The target is a thioesterase from Syntrophobacterales, possibly one domain of the full protein, and the binder is an 86-residue minibinder.

Target sequence: MMTSTEPSLAEYPVVIELPVLWGQMDAFQHVNNTVYFRFFESARIAYGDRIGTHEFMRTTGIGPILAATSCRFLKPLRYPDTVLVGCRTLRLEAAVMDQEYAVFSRRQQRLAATGTGQVVAYDYQRLKKSAYPEELLERVRRLEHL

Starting binder: DDDEEDVPVLSVEVVRLPDGEVFVYVQIEPDPDDPDVMKEIIPLVMSEAEYRRANKDGYTFRLRLANGSLVTALVKNNEVRVKRKR

Modelled complex:
């Protein structure tokens, strides 16, 4: 039975490709749970590159910090494999991006995981929460058609 | 509250990083209406000082899961309690 709630990678403006490495597996011969959060992190960084996060961080000192994340594990991953990892922002506020991630297994031809990330604006010079630069918010809105 | 329901917490693992960050990995029972989900894990990220303060006074994280549901995770007394909003 086809699931009606499984997202398509076409819905993600940023998708990266990562190899599953032998050393990422644990004693049970599946990719360790913590690696899935690393996949999300890599996609989140690529998303940041698309919207120019590093430039805003350099000029304003304000950038993202992850406050909370989640992962729904749908299929175990094993070496060898290649995953496609999507990142999108479903909800955007002045100080918060609520992001969603998807991990697609090429070997299994299935979504292996989905996840979320609450990414808050942080002032790294003053070491406190902040708001995102307006131009960065506009780039996210444009990228996500919000 | 009839808008929220308790979510069984299956495990909590606290990982302290050298830079002073604390990751609290909370494994919850997946939504029974989504049978394809094998397990669901929510890392809560905070500083060591924030973790100590949360355990003393309580602190609630709010997070939207991938299926759209809102969850709250209360950290207090070295425990985590999770509720899902329908």

The target's site centers on the strand from Leu66 to Phe73, with the following loop, neighboring strands and a helical patch bearing Asn33 and Phe37. All structures and binding effects here are model predictions, not experimental findings. The starting binder, which the model cannot place with confidence, is the first running best.

Problem. Step 1 applies F61L+L65E+N67L to the binder's fifth strand and a nearby loop. How does it fare?

Solution. The model rates it less likely to bind. The edits shrink an aromatic side chain, add a charge and replace an amide with hydrocarbon, but neither version has a reliable pose to explain the loss.

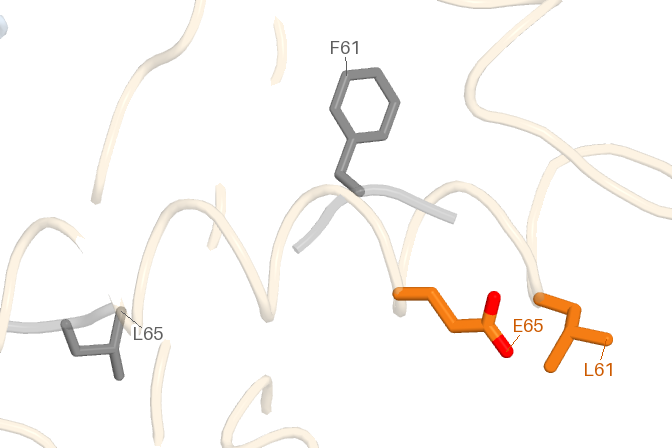
L65E and F61L, with the old binder overlaid on the new pose, old side chains gray and new ones orange; target residues, blue in close-ups, are too distant to appear. Only one of the repeated predictions is pictured each time, with dashes for its possible hydrogen bonds; the discussion ignores those that don't recur across predictions.

Problem. Step 2 makes L63H in the binder's fifth strand. What follows?

Solution. Binding is predicted to be less likely. Histidine offers hydrogen bonds that leucine cannot, yet the binder's position stays uncertain and no partner can be assigned.

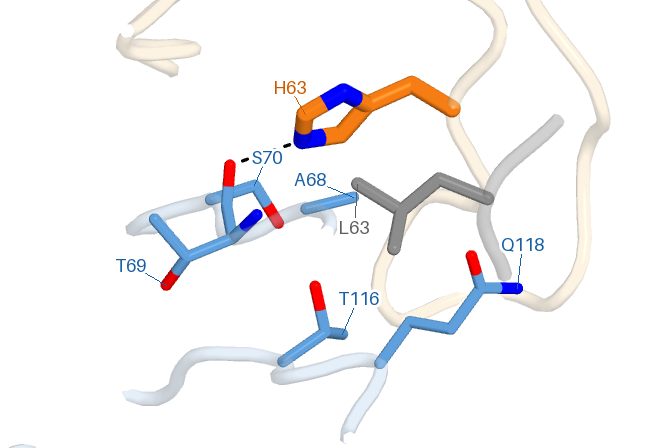
L63H with target Ala68, Thr69, Ser70, Thr116 and Gln118.

Problem. Step 3 combines E40Q+Y59E+F61I across the binder's fourth and fifth strands. What is the effect?

Solution. This design is less likely to bind, by the model. Two aromatic rings go and a negative charge moves, with no dependable contacts to separate their effects.

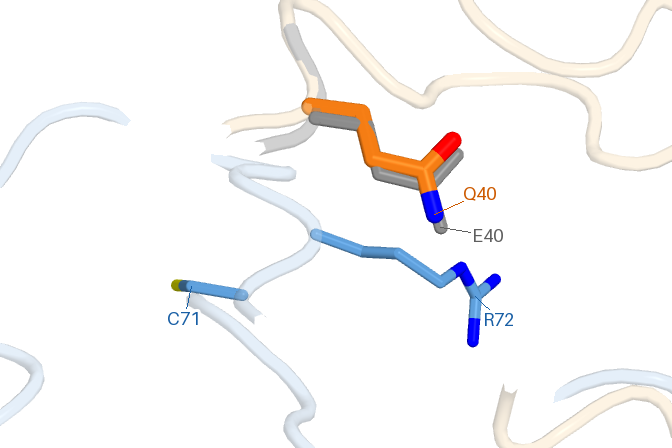
E40Q with target Cys71 and Arg72.

Problem. Step 4 tries I41V in the binder's fourth strand. How does it compare?

Solution. The predicted chance of binding falls. Valine keeps isoleucine's strand-friendly branching with one carbon fewer, but without a settled pose, lost packing is only a guess.

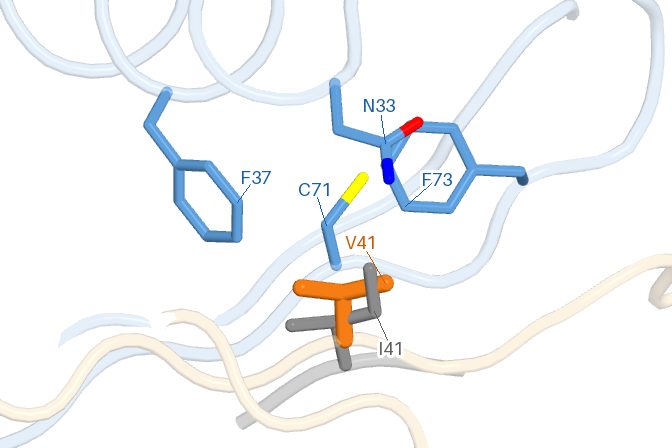
I41V with target Asn33, Phe37, Cys71 and Phe73.

Problem. Step 5 puts D36I in a binder loop. What happens?

Solution. The model finds binding less likely. A hydrophobic side chain replaces an acid of a kind common in turns, and the placement remains unresolved.

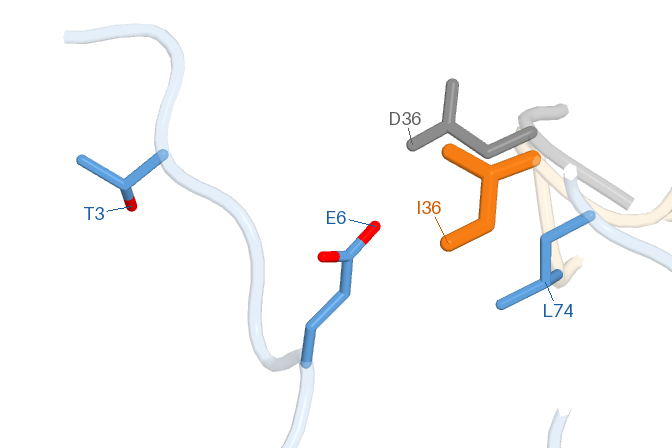
D36I with target Thr3, Glu6 and Leu74.

Problem. Step 6 introduces M38T in the binder's fourth strand. What results?

Solution. The variant is modelled as less likely to bind. Threonine is shorter and more polar than methionine, though neither has trustworthy contacts here.

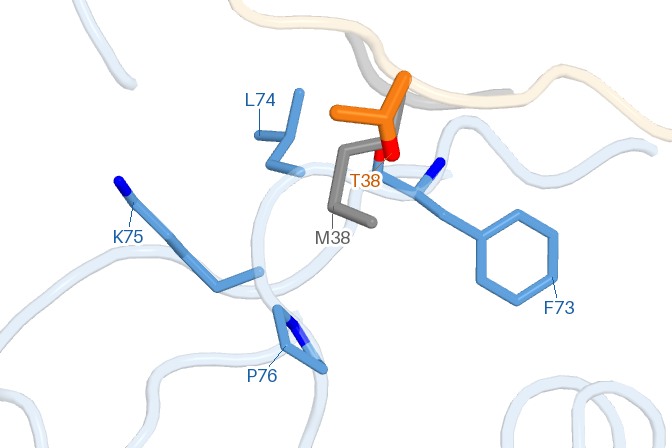
M38T with target Phe73, Leu74, Lys75 and Pro76.

Problem. Step 7 makes M38E+E40W+R53E in the binder's fourth strand and first helix. How does it fare?

Solution. By the model, binding becomes less likely. The binder grows more negative and gains a bulky ring, but finds no clear pose, so no single edit can be blamed.

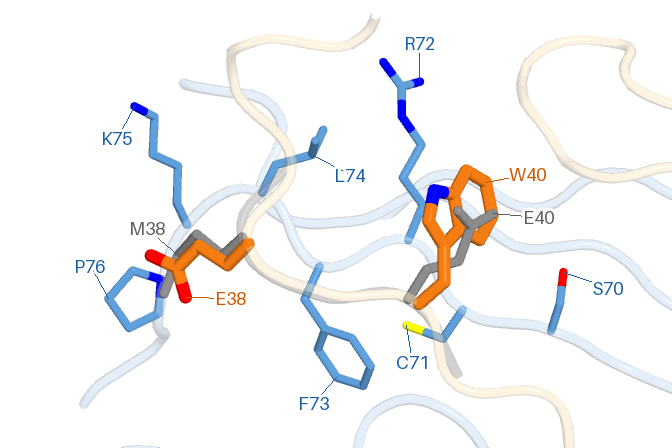
M38E and E40W with the target stretch from Ser70 to Pro76.

Problem. Step 8 applies I42Q+L63F+R64W to the binder's fourth and fifth strands. What follows?

Solution. It is predicted to be less likely to bind than the running best. Two new aromatics and an amide in place of isoleucine yield no convincing interface.

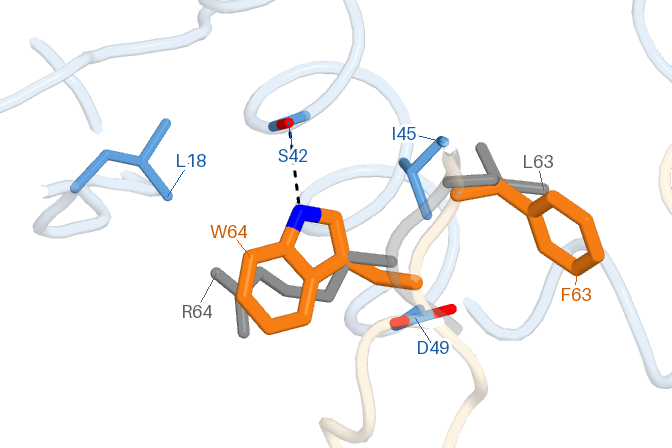
R64W and L63F, with the old binder overlaid on the new pose, beside target Leu18, Ser42, Ile45 and Asp49.

Problem. Step 9 combines Y25S+E40D+I41Q in the binder's third and fourth strands. What is the effect?

Solution. The computed likelihood of binding drops. Hydrophobic surface is lost and an acid shortened, but the uncertain placement leaves the cause open.

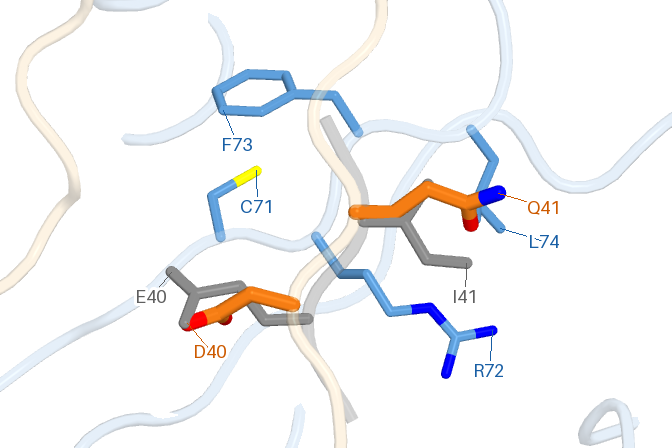
I41Q and E40D, with the old binder overlaid on the new pose, beside target Cys71, Arg72, Phe73 and Leu74.

Problem. Step 10 tries D36P+E40Q+R62N in a binder loop and the fourth and fifth strands. What happens?

Solution. Binding is less likely, according to the model. Three charges disappear and proline constrains the loop, still without a defined pose.

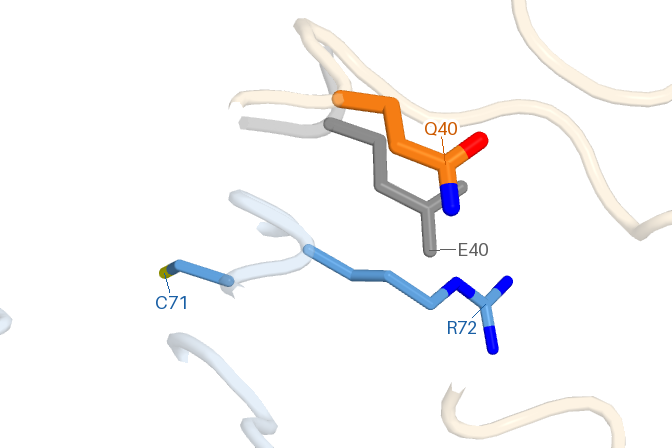
E40Q with target Cys71 and Arg72.

Problem. Step 11 makes I41L in the binder's fourth strand. How does it compare?

Solution. The model judges it less likely to bind. Leucine keeps the size but moves the branch point. With valine also losing, isoleucine's shape may matter, though no reliable contacts confirm this.

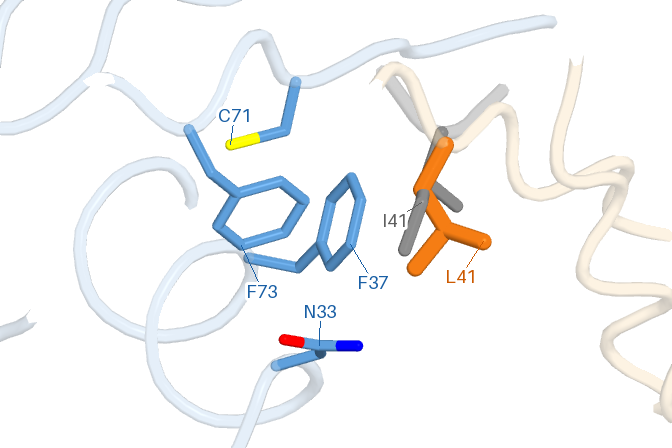
I41L with target Asn33, Phe37, Cys71 and Phe73.

Problem. Step 12 introduces E40Q alone in the binder's fourth strand. What results?

Solution. Predicted binding becomes less likely. The amide keeps glutamate's length without its charge, so the charge may be useful, but the pose is too uncertain to identify a partner.

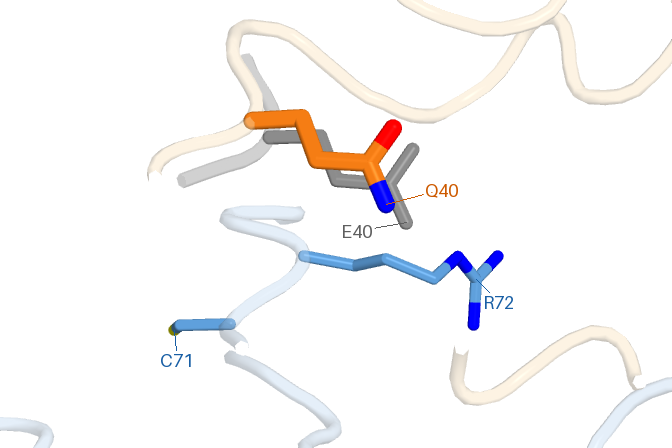
E40Q with target Cys71 and Arg72.

Problem. Step 13 puts E40Y in the binder's fourth strand. How does it fare?

Solution. It comes out less likely to bind in the model. A ring, like the amide, removes the charge and leaves the placement unsettled. The starting binder remains the running best, with no edits carried forward.

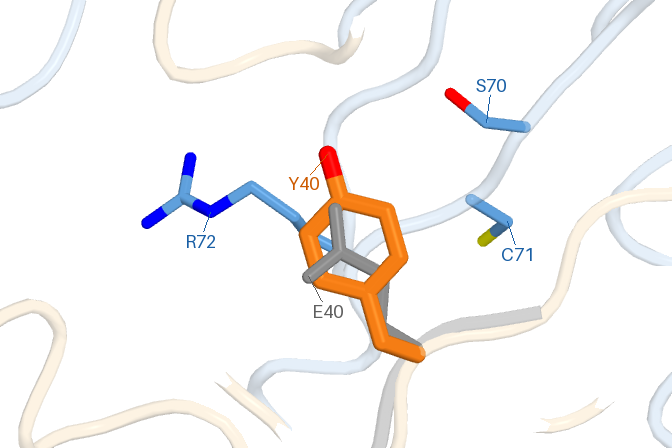
E40Y with target Ser70, Cys71 and Arg72.

Problem. Step 14 applies K39E+P43N+L63H to the binder's fourth and fifth strands. What follows?

Solution. The design is far more likely to bind, by the model, and becomes the running best with all three edits. Where there was no dependable pose, there are now defined contacts. Binder Glu39 hydrogen-bonds to target Asn33, and both rests against and pairs backbones with target Phe73. Binder Asn43 does the same with target Thr69 as Glu39 does with Phe73. Binder His63 lies against target Ala68, Thr69, Thr116 and Gly117, hydrogen-bonding to Thr116.

Proline lacks a backbone NH and disrupts strands, so replacing it plausibly lets the fourth strand pair with the target. Glutamate can also accept a hydrogen bond from asparagine, which lysine's charged tip cannot. L63H alone lost in step 2, pointing to one or both of the other edits.

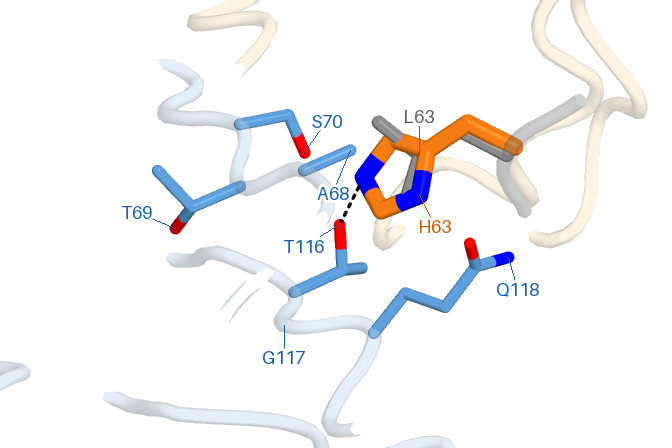
L63H with target Ala68, Thr69, Ser70, Thr116, Gly117 and Gln118.

Problem. Step 15 makes H63L, restoring leucine in the binder's fifth strand. What is the effect?

Solution. The model finds it more likely to bind, making it the running best. Histidine's packing and its hydrogen bond to target Thr116 are gone, while leucine only grazes target Ala68, Thr69, Ser70 and Gln118. These contacts do not explain the gain. Leucine may suit the binder's own fold better, which would also fit step 2.

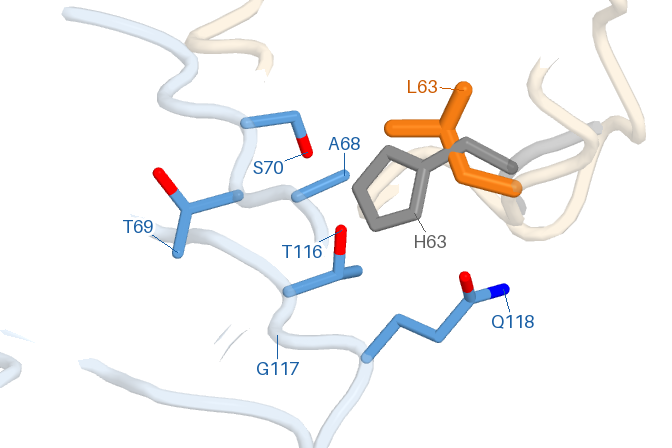
H63L with target Ala68, Thr69, Ser70, Thr116, Gly117 and Gln118.

Problem. Step 16 tries V45I in the binder's fourth strand. What happens?

Solution. It is about as likely to bind, by the model, and Val45 stays. Both side chains nestle against target Leu66 and Ala67, with the same backbone hydrogen bond to Ala67, so the extra carbon seems to add little.

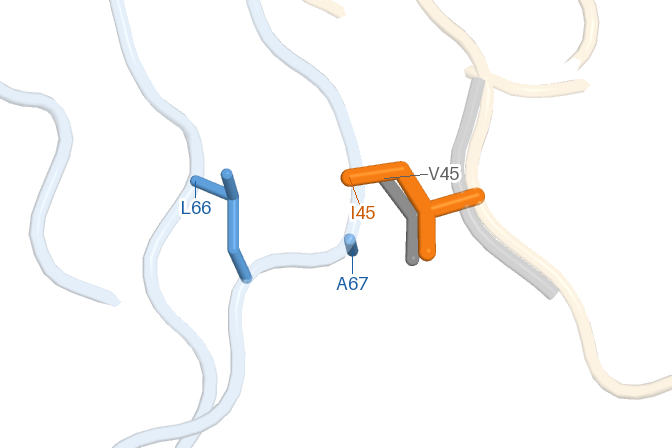
V45I with target Leu66 and Ala67.

The overall best is the design from step 15, which differs from the start only by K39E+P43N. It has a confidently predicted interface and is modelled as far more likely to bind. Neither edit was tried alone, so the credit belongs to the pair.

Final binder: DDDEEDVPVLSVEVVRLPDGEVFVYVQIEPDPDDPDVMEEIINLVMSEAEYRRANKDGYTFRLRLANGSLVTALVKNNEVRVKRKR

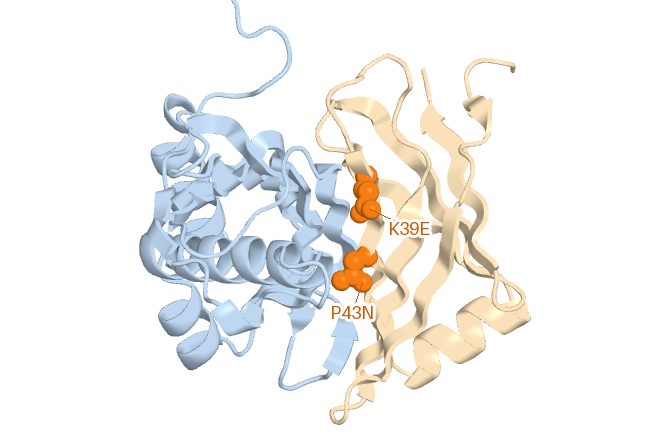
The whole final complex, with the target pale blue, the binder pale orange and side chains that differ from the start as orange spheres.

The predictions favor a binder strand that pairs with the target's own: binder Met38 and Glu39 with target Phe73, Ile41 with Cys71, Asn43 with Thr69, and Val45 with Ala67. They favor a hydrogen-bond acceptor at binder position 39, facing target Asn33, and an available backbone NH at 43. Hydrophobic side chains supply the packing: binder Met38 against target Phe73 through Pro76, Ile41 against Asn33, Phe37 and Phe73, Tyr25 against Phe37, and valine or isoleucine at 45 against Leu66 and Ala67.

Target Arg72 forms a salt bridge with binder Asp34 and is flanked by binder Val37, Glu40 and Ala66. Binder Arg62 and Arg64 add backbone hydrogen bonds with target Gln118 and Thr116, although Arg64 sits near the like charge of target Arg91.

The predictions argue against retaining Lys39 and Pro43 together in the binder, and against histidine at 63 despite its extra contacts. Keeping binder Met38, Glu40 and Ile41 is a more tentative preference, since their replacements lost only in designs without a reliable pose.